Designing a minibinder against an ANTAR domain-containing protein

The binder covers a mostly helical surface of an ANTAR domain-containing protein from Acuticoccus, where nonpolar side chains lie among charged ones and short stretches of loop.

Target sequence: MADAGPGRAALDRLTGPLENVAALLCFVAGDGWDEARADVIVRLHQVGNRRDVADAIRTAERTVRAEIDAATAIDHLADKLRRRLDGAERACITDMVSKVAYAGSNSSTRASRAVARLLKG

Starting binder, 63 residues with three helices: RFSGQLRVLKLLENGEIEEAIKQAERLIEYYSEPPEGESEEDKIVRAAVIKEAEQLLEKAKAA

All structures and outcomes here are computed, and none has been measured. Each trial mutates the current lead, initially the starting binder, and is compared with it. Mutated residues always belong to the binder, and the partners they contact belong to the target.

What does Q5I+R7Y do in the first helix? Gln5 lies against the target's Gln46 and shares a backbone hydrogen bond with it, while Arg7 has no steady partner. The calculation disfavors the pair. No reliable binding arrangement emerges, so neither mutation can be singled out.

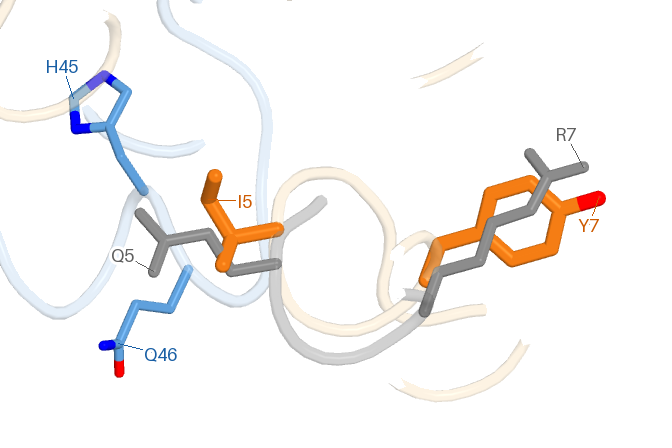
Q5I+R7Y near the target's His45 and Gln46, with old side chains in gray, new ones in orange and target residues in blue. Dashes in these pictures mark polar contacts in a single prediction; the text counts only contacts that most of the models share.

How does K10R+E41Q fare? Lys10 forms salt bridges with the target's Asp86 and Glu89, and Glu41, in the third helix, forms one with Arg37. The calculation is essentially indifferent, and the current lead stays. Arg10 keeps the charge and the bridges and also rests on Glu89, while neutral Gln41 only grazes Ala38. The bridge to Arg37 may be dispensable, unless Arg10 offsets its loss.

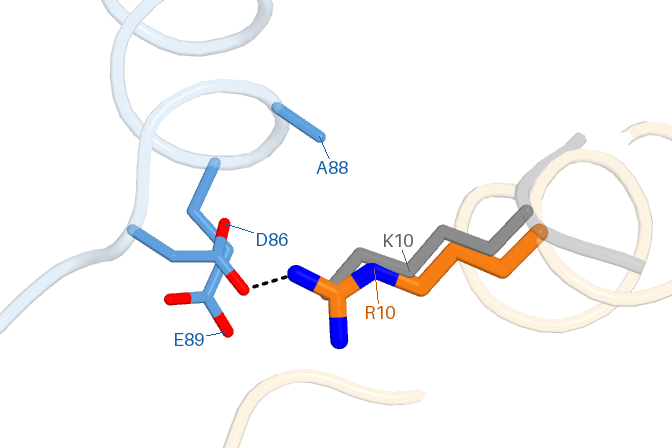
K10R beside the target's Asp86, Ala88 and Glu89.

What about Y30R+V45F? Tyr30, in the second helix, leans on the target's Arg50, and Val45, in the third, sits on Ile41 and Val42. This variant is disfavored and cannot be placed with confidence. Arginine might repel Arg50, or phenylalanine might crowd the nonpolar patch.

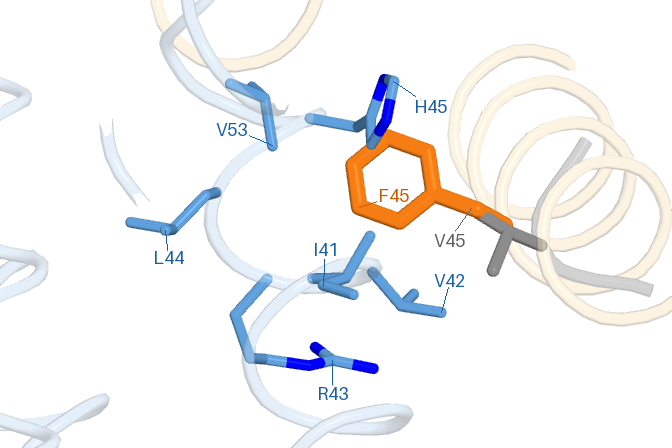
V45F, overlaid on the earlier pose, with the target's Ile41, Val42, Arg43, Leu44, His45 and Val53.

How is G4Q+V45S judged? Gly4, in the opening loop, just brushes the target's Gln46, and Val45 covers Ile41 and Val42. The calculation disfavors the change. The pose is uncertain, but small, polar serine would plausibly cover those greasy side chains poorly.

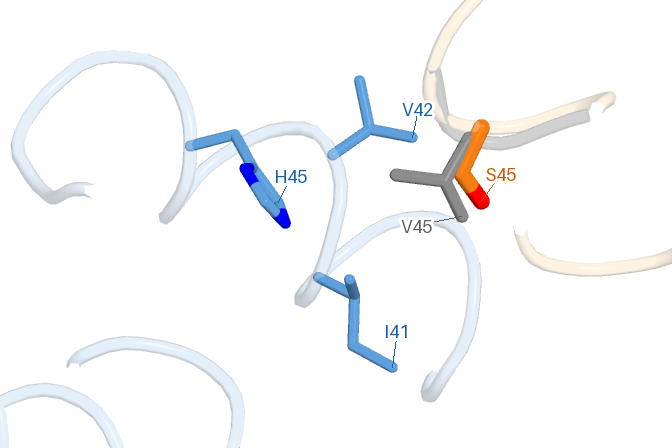
V45S, overlaid on the earlier pose, with the target's Ile41, Val42 and His45.

What follows from Q5T+Y30Q? Gln5 rests on the target's Gln46, and Tyr30 on Arg50. The result is about level with the current lead and is not kept. Thr5 retains the backbone bond to Gln46, and the backbone of Gln30 bonds to Arg50. The binder's Leu6 reaches Cys92, while its Glu52 loses a salt bridge with Arg43. Neither original side chain seems essential.

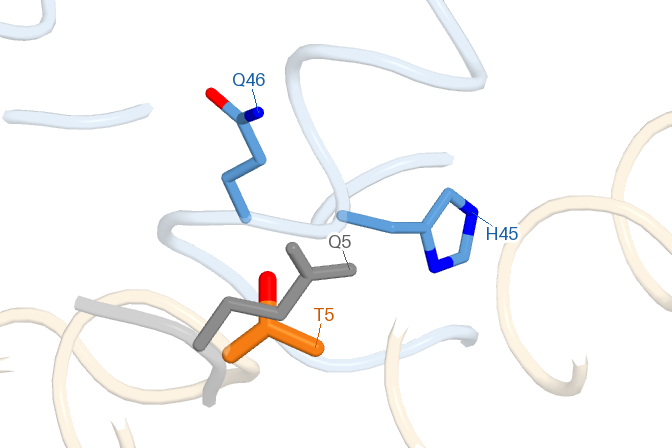
Q5T next to the target's His45 and Gln46.

And G4K+V45T? Gly4 hardly meets the target's Gln46, whereas Val45 lies on Ile41 and Val42. The pair is disfavored, with no dependable pose. Threonine has nearly valine's shape, so its hydroxyl may be unwelcome on this patch, though Lys4 could equally be responsible.

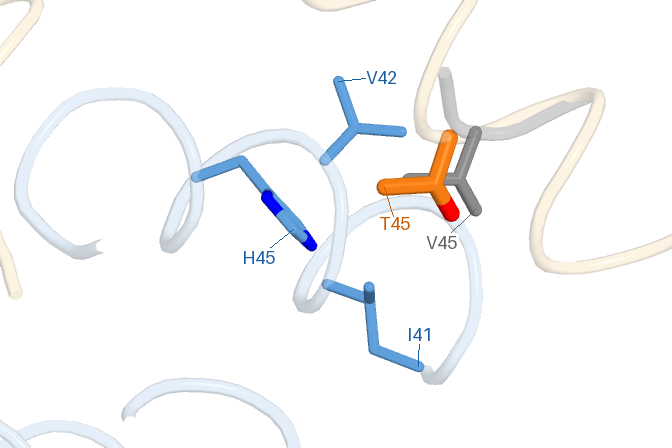
V45T, overlaid on the earlier pose, with the target's Ile41, Val42 and His45.

What happens with G4N+L6Y? Gly4 skims the target's Gln46, and Leu6 nestles against Val47 and Glu89. The calculation favors this variant, which becomes the current lead. Asn4 hydrogen-bonds to the backbone of the target's His45 and Gly48. Tyr6 keeps leucine's partners, reaches Cys92 and forms a backbone bond with Gln46. The binder's Ser3 adds a bond to the Val47 backbone, its Val45 meets Ala38, and its Phe2 trades Pro17 for Cys92. Lys10 loses its salt bridges, which suggests that backbone bonding and packing matter more here. The mutations share the credit.

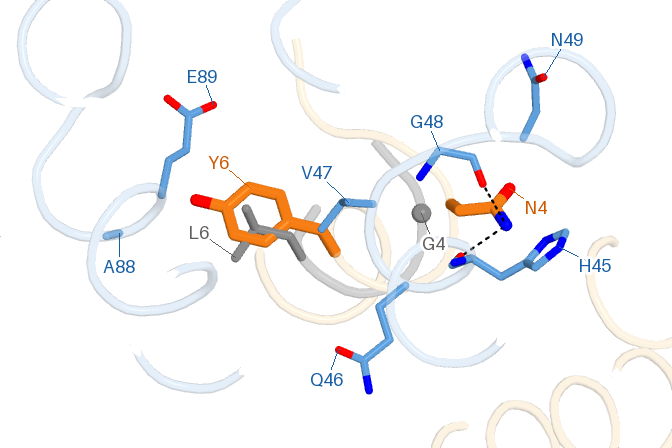
G4N+L6Y among the target's His45, Gln46, Val47, Gly48, Asn49, Ala88 and Glu89.

What does V45L+V49I do to the third helix? Val45 touches the target's Ala38, Ile41 and Val42, and Val49 touches Val42 and His45. The calculation strongly disfavors it and finds no trustworthy pose. Both replacements are nonpolar but larger, so the fit may leave little spare room.

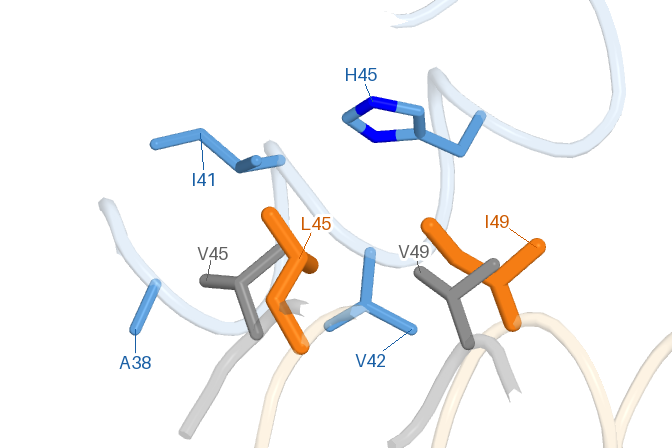
V45L+V49I facing the target's Ala38, Ile41, Val42 and His45.

How does Y30V+E41Y compare? Tyr30 lies along the target's Arg50, and Glu41 pairs with Arg37. It is heavily disfavored, and its placement is unresolved. Losing the charge at 41 was tolerated earlier, so tyrosine's bulk there or valine's poor match to Arg50 seems a likelier cause.

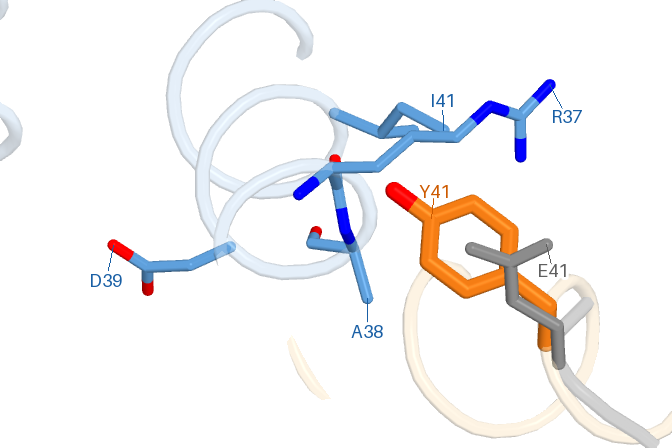
E41Y, overlaid on the earlier pose, with the target's Arg37, Ala38, Asp39 and Ile41.

What comes of Y6R+Y31M? Tyr6 bonds to the target's Gln46 through its backbone and contacts Val47, Glu89 and Cys92. Tyr31 hydrogen-bonds to His45 and rests on both His45 and Arg50. The calculation strongly disfavors the variant, leaving no credible pose. Either ring may be needed for packing, and methionine also lacks tyrosine's hydrogen-bonding hydroxyl.

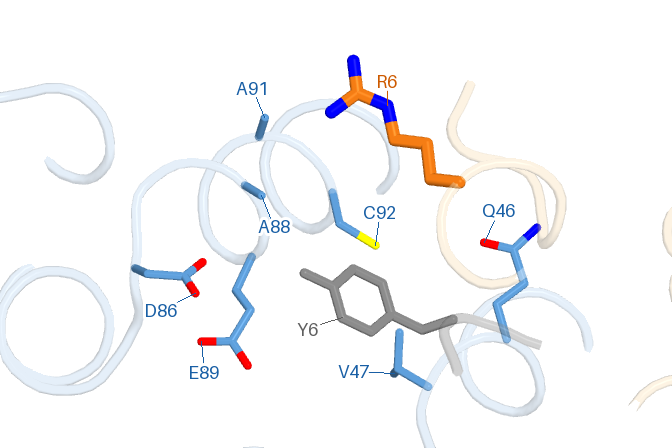
Y6R, overlaid on the earlier pose, with the target's Gln46, Val47, Asp86, Ala88, Glu89, Ala91 and Cys92.

Where does Y30D+E58A lead? Tyr30 presses on the target's Arg50, while Glu58, in the third helix, has no lasting contact. This pair is strongly favored and becomes the current lead. Asp30 forms a salt bridge and a backbone hydrogen bond with Arg50, and Ala58 stays clear of the target. Some packing by the binder's Asn4, Pro35 and Val45 is lost, and its Arg46 sits near the like-charged Arg50. The new charge pairing probably drives the gain, since neutral glutamine at 30 brought none, but Ala58 may contribute.

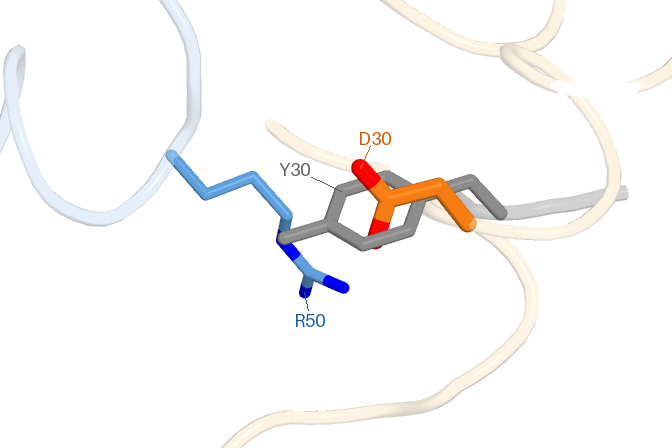
Y30D beside the target's Arg50.

What is the effect of K51A+A60V? Lys51 and Ala60 lie in the third helix, and neither steadily touches the target. The calculation disfavors the pair by a wide margin and gives no reliable pose. The contacts do not explain this.

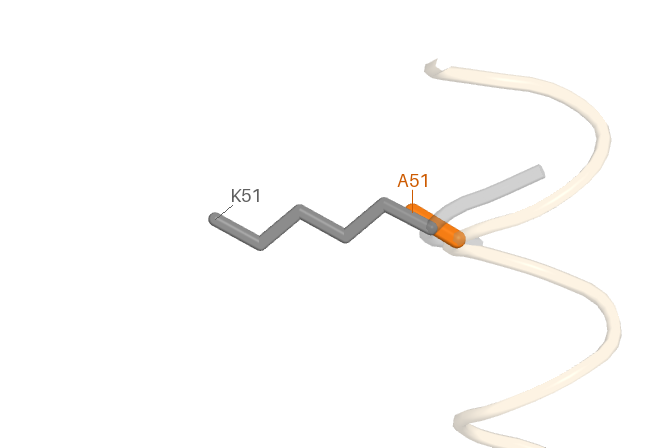
K51A, overlaid on the earlier pose, with no target residue close enough to draw.

What about S3L+P34E, both in loops? Ser3 bonds to the backbone of the target's Val47 through its own backbone and its hydroxyl, and Pro34 grazes Arg50. The variant is strongly disfavored, and its pose is uncertain. Leucine cannot make the hydroxyl's bond, and removing proline may loosen the loop after the second helix.

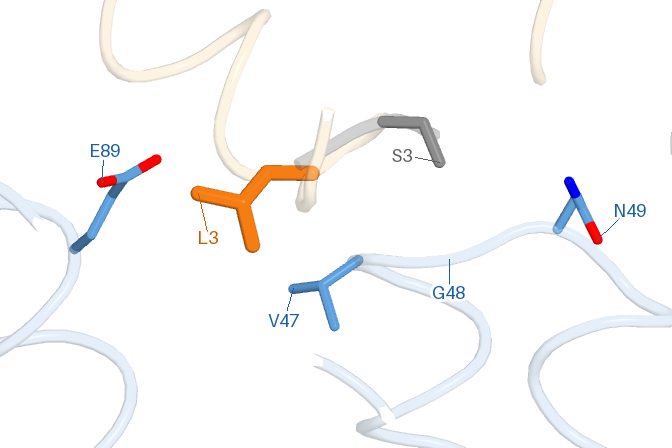
S3L near the target's Val47, Gly48, Asn49 and Glu89.

How does Y6H+P34E turn out? Tyr6 has its backbone bond to the target's Gln46 and lies on Glu89 and Cys92, while Pro34 brushes Arg50. The calculation strongly disfavors it. His6 keeps the backbone bond but loses the packing, Glu34 finds no steady partner, and the binder's Glu41 leaves Ala38. Histidine may be too small or polar, although P34E, shared with the previous trial, is also suspect.

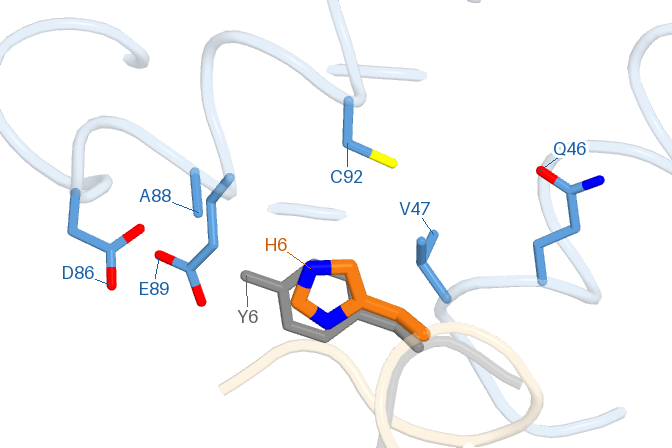
Y6H with the target's Gln46, Val47, Asp86, Ala88, Glu89 and Cys92.

What does N14A+I50L bring? Asn14, in the first helix, and Ile50, in the third, have no steady target partners. The pair is favored and carried forward as the current lead. Neither new residue engages the target, but the binder's Val49 now rests on Val42. Alanine and leucine suit helices better than the residues they replace, so the benefit may come through the fold.

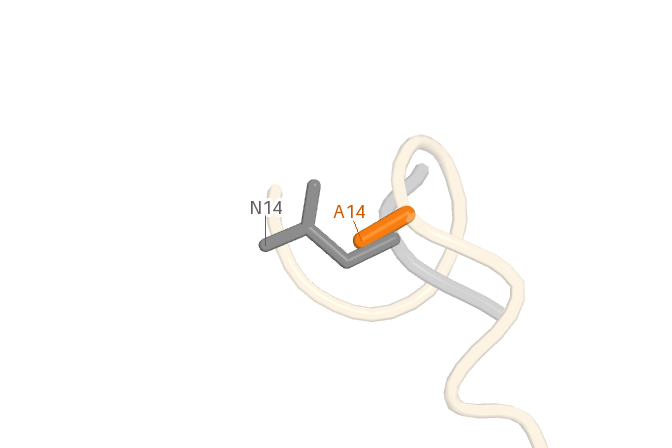
N14A, with no target residue close enough to draw.

And L9K+K59I? Leu9, in the first helix, and Lys59, in the third, make no regular contact with the target. The calculation disfavors the exchange. The new residues make none either. The binder's Asn4 gains packing on His45 and Gln46, and its Tyr6 on Val47, but its Val49 loses Val42. These shifts give no clear explanation, though a charge at 9 might disturb the binder's own packing.

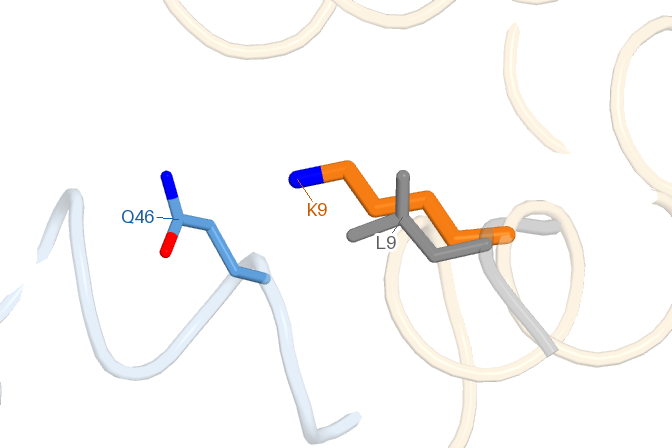
L9K near the target's Gln46.

What results from E33D+R46M? The backbone of Glu33, in a loop, bonds to the target's Arg50, and Arg46 holds a like charge near that same residue. The variant is strongly disfavored. Met46 settles against Arg50 and the binder's Arg1 pairs with Glu89, but Asp33 now only grazes Arg50, and Asp30 loses its salt bridge. Those losses probably outweigh any relief from repulsion.

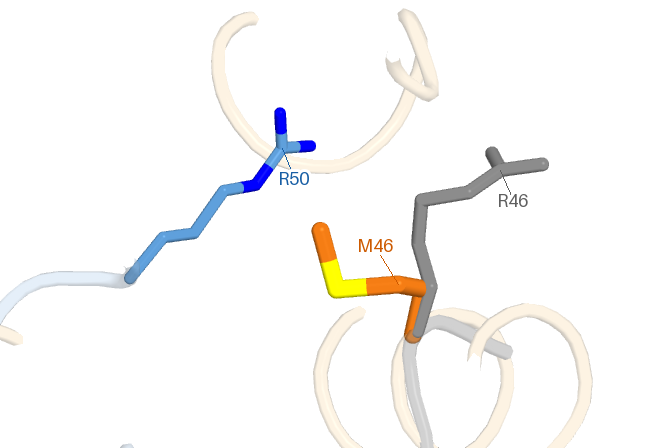
R46M beside the target's Arg50.

The best design carries G4N+L6Y+N14A+Y30D+I50L+E58A. The calculation strongly favors it over the start, and its predicted interface is confident.

Final binder: RFSNQYRVLKLLEAGEIEEAIKQAERLIEDYSEPPEGESEEDKIVRAAVLKEAEQLLAKAKAA

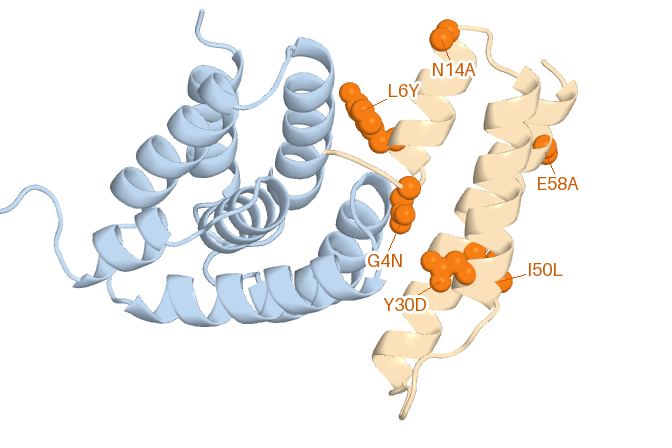
The final complex, with the target in pale blue, the binder in pale orange and side chains that differ from the start as orange spheres.

The predictions favor a binder that hydrogen-bonds to the target's backbone from His45 to Gly48, using small polar Ser3 and Asn4 and the backbone at 3, 5 and 6. Beside these, aromatic Phe2 and Tyr6 cover the target's Glu89 and Cys92, with Phe2 also reaching Val47 and Ile93. The target's Arg50 appears best met by an acid at binder position 30 and the backbone at 33, with Tyr31 spanning Arg50 and His45. The target's Ile41 and Val42 appear to suit compact nonpolar residues, here Val45, Ala48 and Val49. The salt bridges from binder positions 10, 41 and 52 look less important.

The predictions argue against larger or polar residues at binder position 45, arginine or histidine at 6, leucine at 3, glutamate at 34, and anything that breaks the pairing of Asp30 with the target's Arg50. Because mutations came in pairs, each of these preferences remains an inference.